# Tuning a nanobody against a Lar family protein

Target sequence: MEKWLDNLKKISNGRKAGKCPFCNGVNTDYKCTIVVPESRLGYMNIWCNDCKKAFHVSRMQVPEDMKTDGEIPKDIKY

Starting nanobody: QVQLVESGGGLVQAGGSLRLSCAASRRIFDYLNMAWFRQAPGKEREFVAKISYNGGSTTYGDSVKGRFTISRDNAEYLVYLQMDSLKPEDTAVYYCAASWLFGTSTDEEFFAYWGQGTQVTVSS

Predicted structure:
């Protein structure tokens, strides 16, 4: 959990996932999923494509400009 | 995971004051908007006060505005609710809650983490 906190700040400030806190690679990504369209209640996943580690942010308000397209890899580990 | 622990509740006379505290995880605290909600017996839980993750913004429920003050101590990972001019209607279980830095809403649906609550009883 706490290793991904700096990446969340990078997403909040610049919409980029940043370096993986485990392997230091840059092959990272994030995706938001809107569950309630009217309020934009949803969640976010952030992951590393190299080492497959991931983090889940639940019960967030999804900002209008955050990424909602694409697929969350099936083999990521939280 | 994320733990929120309230303290400072108790019995107080009308017109009196009380300060509630909420302790959070050290590092995660800086990424959380912090809030207080309360629930009186037989009533729905209601929003009391919120302070943004960086301390730059505060919001208060209409029933407590001017009487309650929310603050945070980022060095100690604490959130406070200073309650002044207390009324019997303020009697409730008070909950500390946290939402991620990505939004500003005070709706409880956006608060991912909740404490167990602390009882405040205001006698007339």
């Amino acid at each position: 959990m706490e290793k991904w906190l700096d990446n969340l700040k990078k997403i909040s400030n610049g919409r980029k996932a940043g370096k993986c806190p485990f392997c230091n690679g840059v092959n990272t990504d994030y995706k938001c999923t809107i569950v309630v369209p009217e309020s934009r209640l949803g969640y976010m996943n952030i992951w590393c494509n190299d080492c497959k580690k991931a983090f889940h942010v639940s019960r967030m308000q999804v900002p209008e400009d955050m990424k909602t397209d694409g697929e969350i890899p099936k083999d990521i580990k939280y | 995971q994320v733990q929120l622990v309230e303290s400072g509740g108790g019995l107080v006379q009308a017109g009196g004051s009380l300060r509630l505290s909420c302790a959070a995880s050290r590092r995660i605290f800086d990424y959380l908007n912090m809030a207080w909600f309360r629930q009186a017996p037989g009533k729905e839980r209601e929003f009391v006060a919120k302070i943004s993750y960086n301390g730059g913004s505060t919001t208060y429920g209409d029933s407590v505005k001017g009487r309650f003050t929310i603050s945070r101590d980022n060095a100690e990972y604490l959130v406070y609710l200073q309650m002044d001019s207390l009324k019997p209607e303020d009697t409730a279980v008070y909950y500390c809650a946290a939402s991620w830095l990505f939004g500003t809403s005070t709706d409880e649906e956006f608060f991912a983490y909740w404490g167990q609550g602390t009882q405040v009883t205001v006698s007339s």

The target was a Lar family restriction alleviation protein from Lachnospiraceae. The nanobody's CDR1 loop lay against the target's N-terminal end, around helix residues L5 and K9. CDR3 reached from that helix to strand residues L41, M44, F55 and V57 and the loop around Q61. Numbering runs sequentially along each chain, without an antibody scheme.

All structures and outcomes here were computed, and no affinity was measured. Each step swapped residues in the template, the best binder up to that point.

## Step 1: F to L at position 102, S to D at 105, E to D at 109

Binder F102 sat among target L8, I11, S12, M44, M60, P63 and M66. Binder S105 hydrogen-bonded to target Q61, and E109 to target S39 and R59. The swaps sharply lowered predicted affinity and were dropped. No reliable pose emerged, so the loss could not be traced to any one of them.

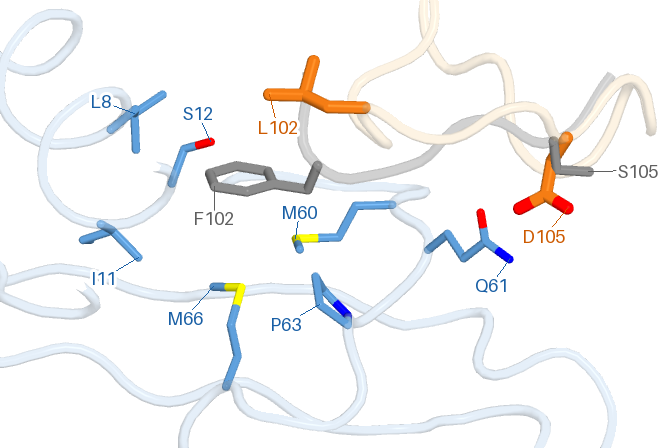
F to L at 102 and S to D at 105, overlaid on the template's pose near target L8, M60 and Q61, with old side chains gray, new ones orange and the target blue. Each close-up shows one of several predicted models, with close polar atoms joined by dashes; the text follows the consensus of the predictions, so the two can differ.

## Step 2: I to L at position 28, G to I at 103, F to E at 110

Binder I28 touched target L5, G103 grazed target Q61, and F110 covered target S39, L41, M60 and Q61. With these swaps included, the binder was expected to fall far behind the template. Its placement was uncertain, though a charge beside greasy L41 and M60 may have been costly.

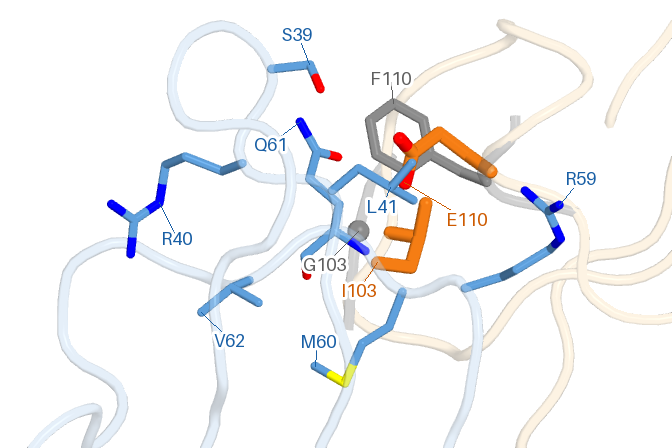
F to E at 110 and G to I at 103, overlaid on the template's pose near target L41, M60 and Q61.

## Step 3: R to E at position 27, Y to I at 31, W to S at 100

Binder R27 touched target E2, Y31 met target L5, D6 and K9, and W100 lay on target L8, F55 and V57. Adding the swaps made modelled binding much weaker. Binder E27 and I31 kept their packing, but the hydrogen bond to target D6 vanished, and S100 only brushed target V57 and M60. Lost hydrophobic cover plausibly outweighed a new salt bridge from binder D30 to target K9.

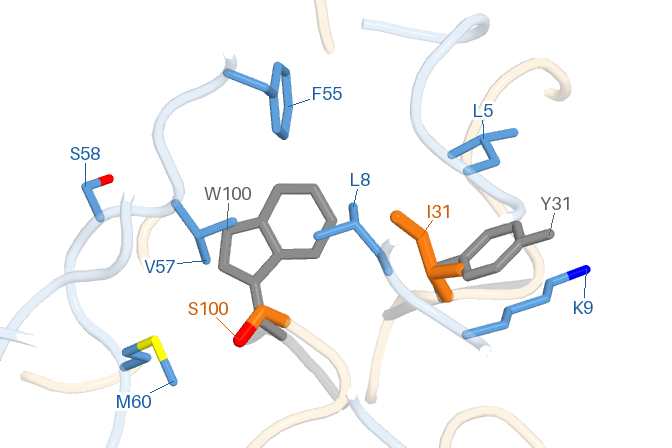
Y to I at 31 and W to S at 100, with target L5, L8, F55 and V57.

## Step 4: Y to W at position 53

Binder Y53, in CDR2, had no lasting contact with the target. Taken alone, the swap was predicted to tighten binding, and this variant became the template. W53 packed against target K9, probably because the larger ring could reach the lysine's hydrocarbon stem.

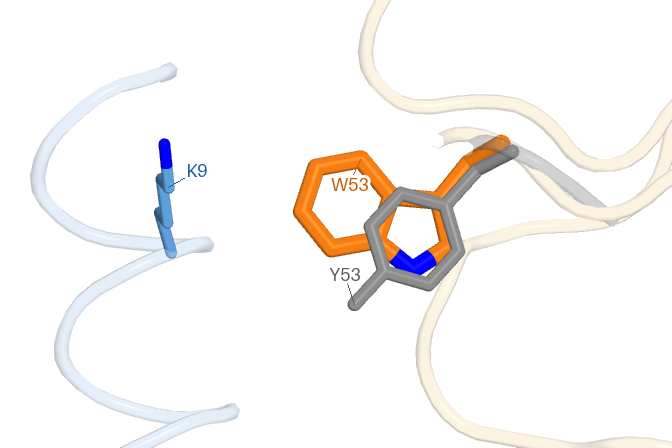
Y to W at 53, beside target K9.

## Step 5: I to L at position 28, F to P at 102, A to L at 112

Binder I28 rested on target L5, F102 filled the pocket between target L8 and M60, and A112 skimmed target S58 and R59. With the swaps in place, computed binding fell steeply. No dependable pose resulted; proline might have both underfilled the pocket and bent the loop.

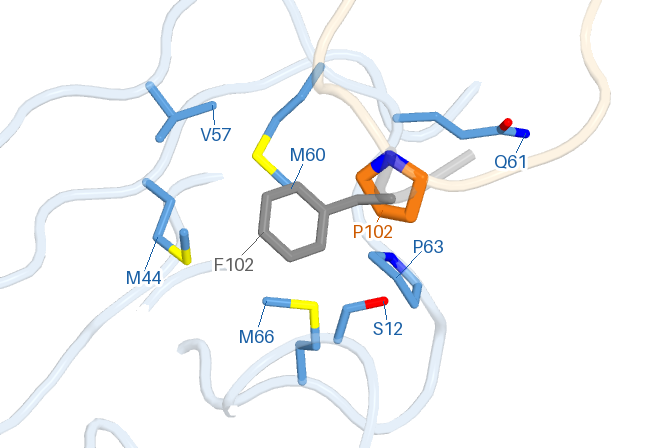
F to P at 102, overlaid on the template's pose near target M44, M60 and P63.

## Step 6: I to Y at position 28, G to T at 103

Binder I28 reached only target L5, and G103 hardly met target Q61. The pair raised predicted affinity and was carried forward. Y28 spread across target E2, L5 and F55, while T103 packed against target Q61 and hydrogen-bonded to its backbone. Nearby, binder T104 gained a bond to Q61, L101 shifted from target S12 to L8 and K9, and R26 lost a salt bridge to target E2. Either the broader ring or the new hydroxyl could have supplied the gain.

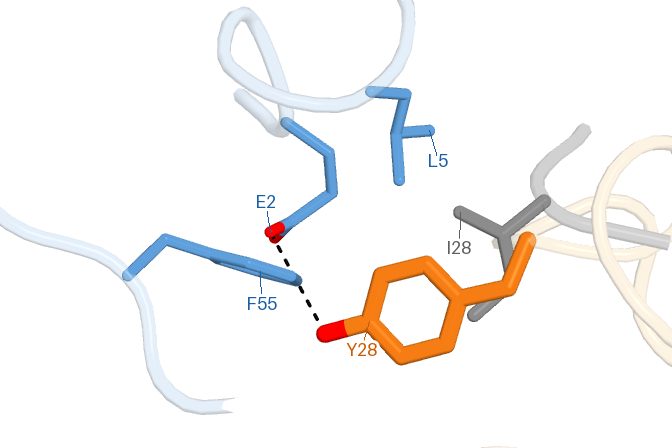
I to Y at 28, with target E2, L5 and F55.

## Step 7: Y to L at position 28, F to W at 102

Binder Y28 spanned target E2, L5 and F55, and F102 occupied its pocket. Carrying both swaps, the binder was expected to trail the template badly. L28 held only target L5, W102 reached target V57 but lost I11 and S12, and binder L101 left target L8 and K9. The bulkier ring may have pushed CDR3 off the helix.

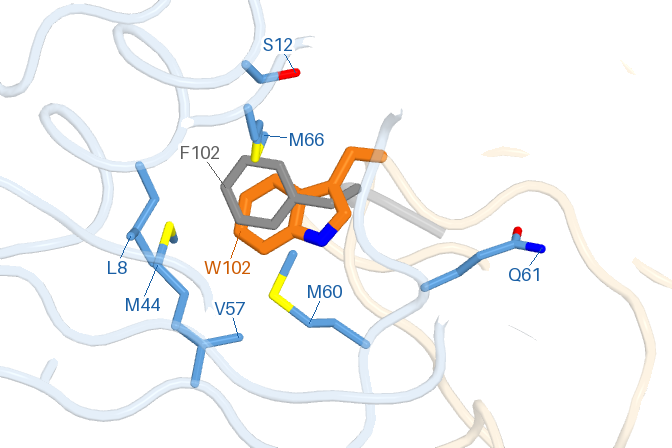
F to W at 102, with target L8, S12, V57 and M60.

## Step 8: F to I at position 102, A to E at 112

Binder F102 reached target I11 and M44 in its pocket, while A112 grazed target S58 and R59. Adding these swaps weakened modelled binding greatly. E112 hydrogen-bonded to target S58 and packed on R59, but I102 missed I11 and M44. Binder W100 also lost target F55, and T104 lost target Q61, suggesting a loosened loop.

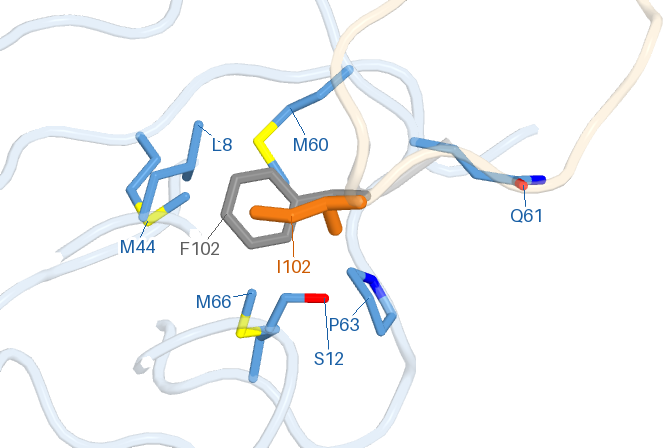
F to I at 102, with target L8, M44 and M60.

## Step 9: F to I at position 102

Binder F102 again started in contact with target I11, M44 and their neighbours. By itself, the swap was predicted to bind less tightly than the template. The same contacts vanished as in step 8, including those of binder W100 and T104. Isoleucine is hydrophobic too, so its shorter, branched shape was the likely problem.

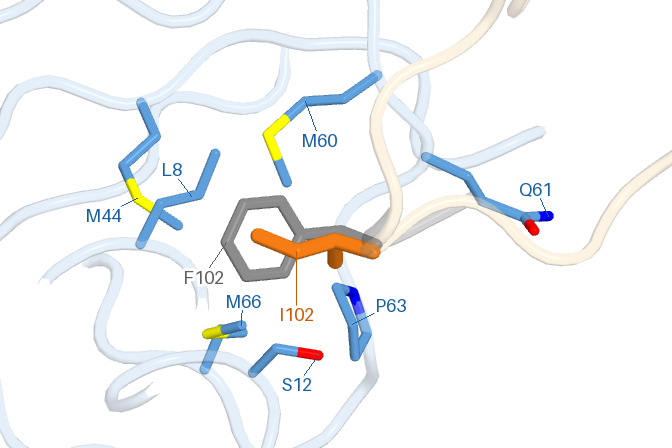
F to I at 102, among target S12, M44, Q61 and P63.

## Step 10: Y to H at position 31, W to F at 53, F to Y at 102

Binder Y31 and W53 both touched target K9, and F102 sat in the pocket. With these swaps in place, computed binding dropped sharply, without a trustworthy pose. A hydroxyl may suit that greasy pocket poorly, though the other swaps could have contributed.

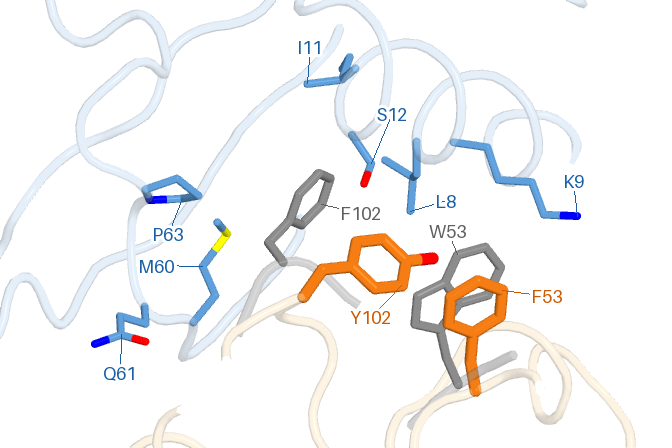
F to Y at 102 and W to F at 53, overlaid on the template's pose near target L8, K9 and M60.

## Step 11: R to V at position 27

Binder R27 had no steady target contact in this template. The swap left predicted affinity about unchanged and was not kept. V27 also stayed clear of the target, which probably explained the indifference.

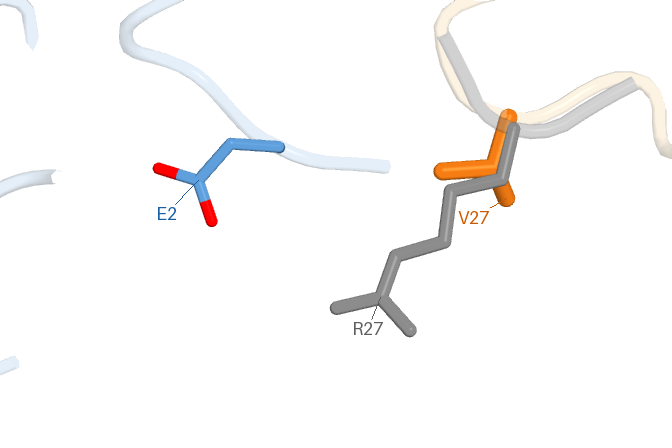
R to V at 27, with target E2.

## Step 12: Y to V at position 31

Binder Y31 packed on target L5 and K9 and hydrogen-bonded to D6. With valine there, the binder was expected to track the template closely, and the template stayed. V31 kept the packing without the hydrogen bond. Binder W100 gained a bond to the backbone of target S58, perhaps compensating, and L101 traded target K9 for S12.

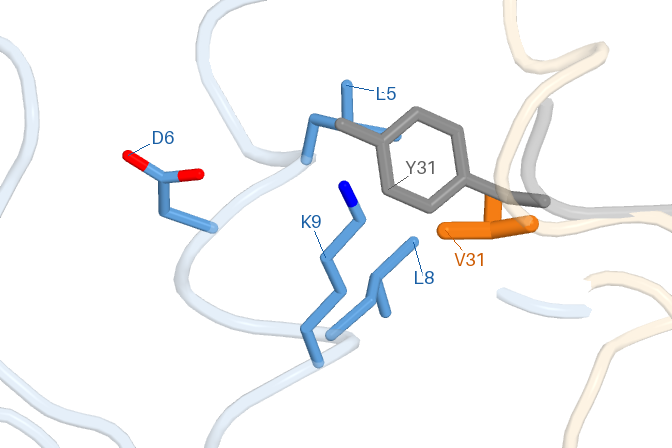
Y to V at 31, with target L5, D6 and K9.

## Step 13: F to W at position 111

Binder F111 made only glancing contact with target R59. Adding the swap made modelled binding weaker. W111 was just as peripheral, and binder A112 gained packing on R59, so the contacts did not explain the loss.

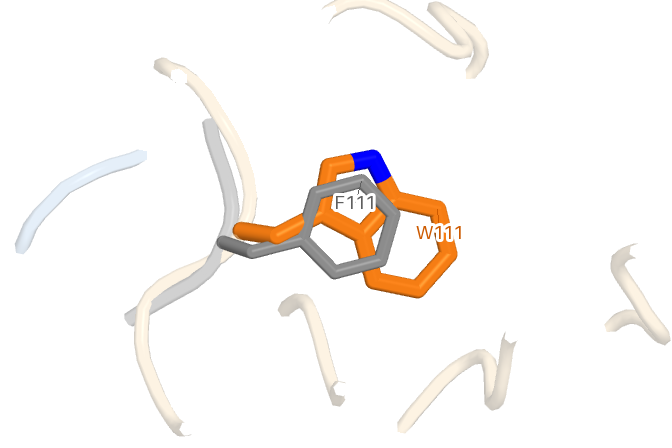
F to W at 111, with no target residue close enough to draw.

## Step 14: Y to E at position 28, F to W at 102, F to W at 110

Binder Y28 touched target E2, L5 and F55, while F102 and F110 both met target M60. Taken together, the swaps were predicted to bind far less tightly. The pose was unresolved, leaving crowding by the tryptophans and repulsion from target E2 as guesses.

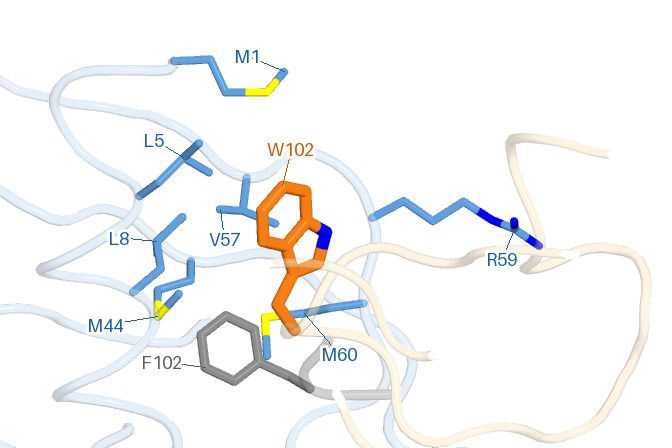
F to W at 102, with target L8, M44, V57 and M60.

## Step 15: D to S at position 30, F to I at 102

Binder D30 had no persistent contact, whereas F102 filled the pocket. With both swaps in place, computed binding fell heavily, and no convincing pose appeared. Step 9 made isoleucine a suspect but did not account for so large a drop.

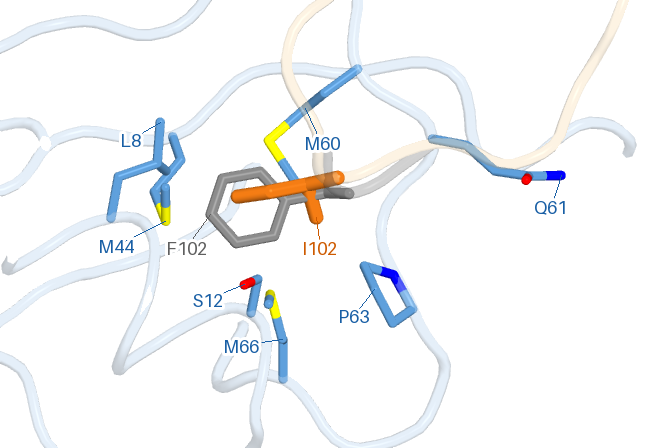
F to I at 102, with target L8, M60 and M66.

## Step 16: Y to I at position 31, W to F at 53, T to Y at 103

Binder Y31 and W53 met target K9, and T103 held the backbone of target Q61. These swaps greatly lowered predicted affinity. No pose could be trusted, but a shorter ring at 53 and a bulky one at 103 might have undone both earlier gains.

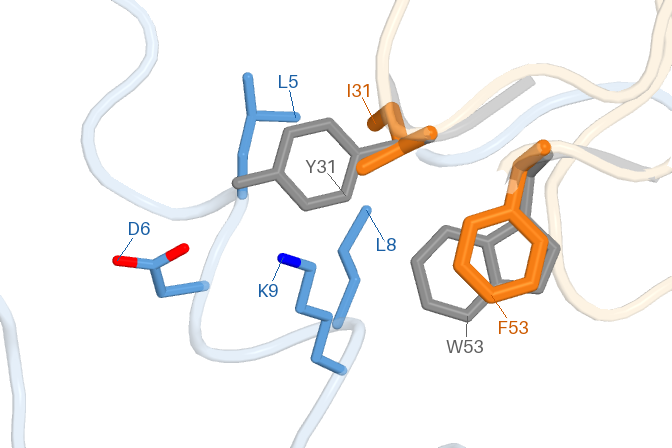
Y to I at 31 and W to F at 53, overlaid on the template's pose near target L5 and K9.

## Step 17: D to S at position 30, Y to V at 31, A to E at 112

Binder D30 stood clear of the target, Y31 met target L5, D6 and K9, and A112 skimmed target S58 and R59. With all three swaps, the binder was expected to outbind the template, and replaced it. S30 brushed L5 and K9, and V31 packed on both. E112 lay against S58 and R59 and hydrogen-bonded to S58, as did binder W100, while L101 regained target S12.

A carboxylate suits a site beside serine and arginine, but no swap could take sole credit. Valine alone had been neutral, and the other two had accompanied large losses alongside I102, so context evidently mattered.

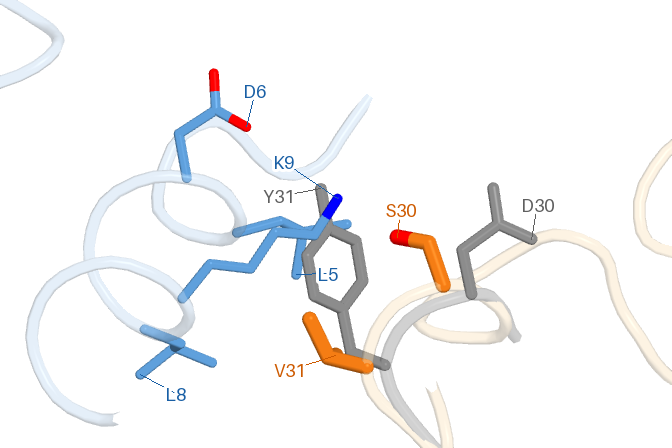
Y to V at 31 and D to S at 30, with target L5, D6 and K9.

## Step 18: Y to I at position 28, S to I at 30

Binder Y28 covered target E2, L5 and F55, and S30 grazed target L5 and K9. Adding the pair made little difference to modelled binding, so it was set aside. I28 touched target M1 and L5, and I30 packed on L5 and K9. Binder R26 regained its salt bridge to E2 and R27 met L5, so new contacts apparently offset the lost ring.

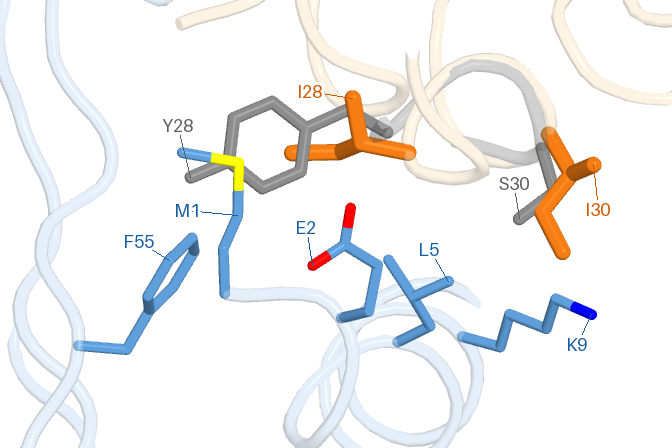
Y to I at 28 and S to I at 30, with target M1, L5, K9 and F55.

## Step 19: F to M at position 110

Binder F110 lay on target S39, L41, M60 and Q61. Alone, this variant was predicted to bind about as tightly as the template, which was retained. M110 kept all but M60, and binder W100 lost its bond to target S58. A flexible hydrophobic chain seemed sufficient here.

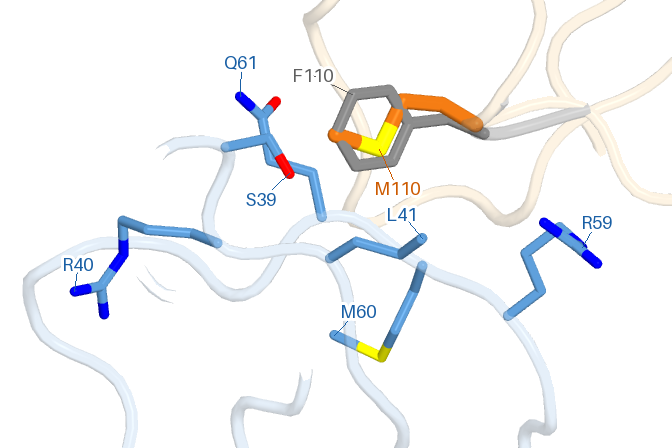
F to M at 110, with target S39, L41, M60 and Q61.

## The resulting design

The best design came from step 17 and carried Y28, S30, V31, W53, T103 and E112. It was predicted to bind far better than the starting nanobody, with a confidently modelled interface.

Final sequence: QVQLVESGGGLVQAGGSLRLSCAASRRYFSVLNMAWFRQAPGKEREFVAKISWNGGSTTYGDSVKGRFTISRDNAEYLVYLQMDSLKPEDTAVYYCAASWLFTTSTDEEFFEYWGQGTQVTVSS

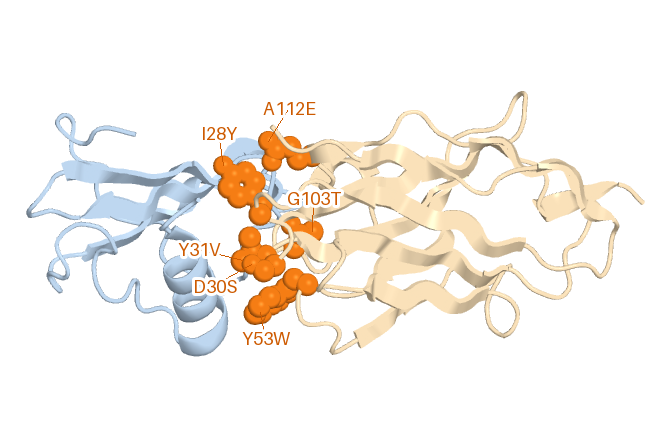
The final complex, with the target pale blue, the binder pale orange and the changed side chains as orange spheres.

## What this target wants from a binder

The predictions favored a hydrophobic CDR3 core, with binder F102 in the pocket lined by target L8, I11, M44 and M60, W100 on target F55 and V57, and L101 against the helix. Position 110 accepted phenylalanine or methionine over target L41. Along the helix, they favored tryptophan at 53 against target K9 and hydrophobic packing from 28 and 31 on target L5, while position 27 tolerated valine.

Polar contacts lined the edge: binder T103, T104 and S105 held target Q61, E109 held target S39 and R59, and E112 held target S58. Support for T103 and E112 came only from combined swaps.

Above all, the predictions argued against replacing F102: every variant that did so lost ground, though only isoleucine was tested alone. They also disfavored tryptophan at 111 and, less certainly, serine at 100 or a negative charge at 110.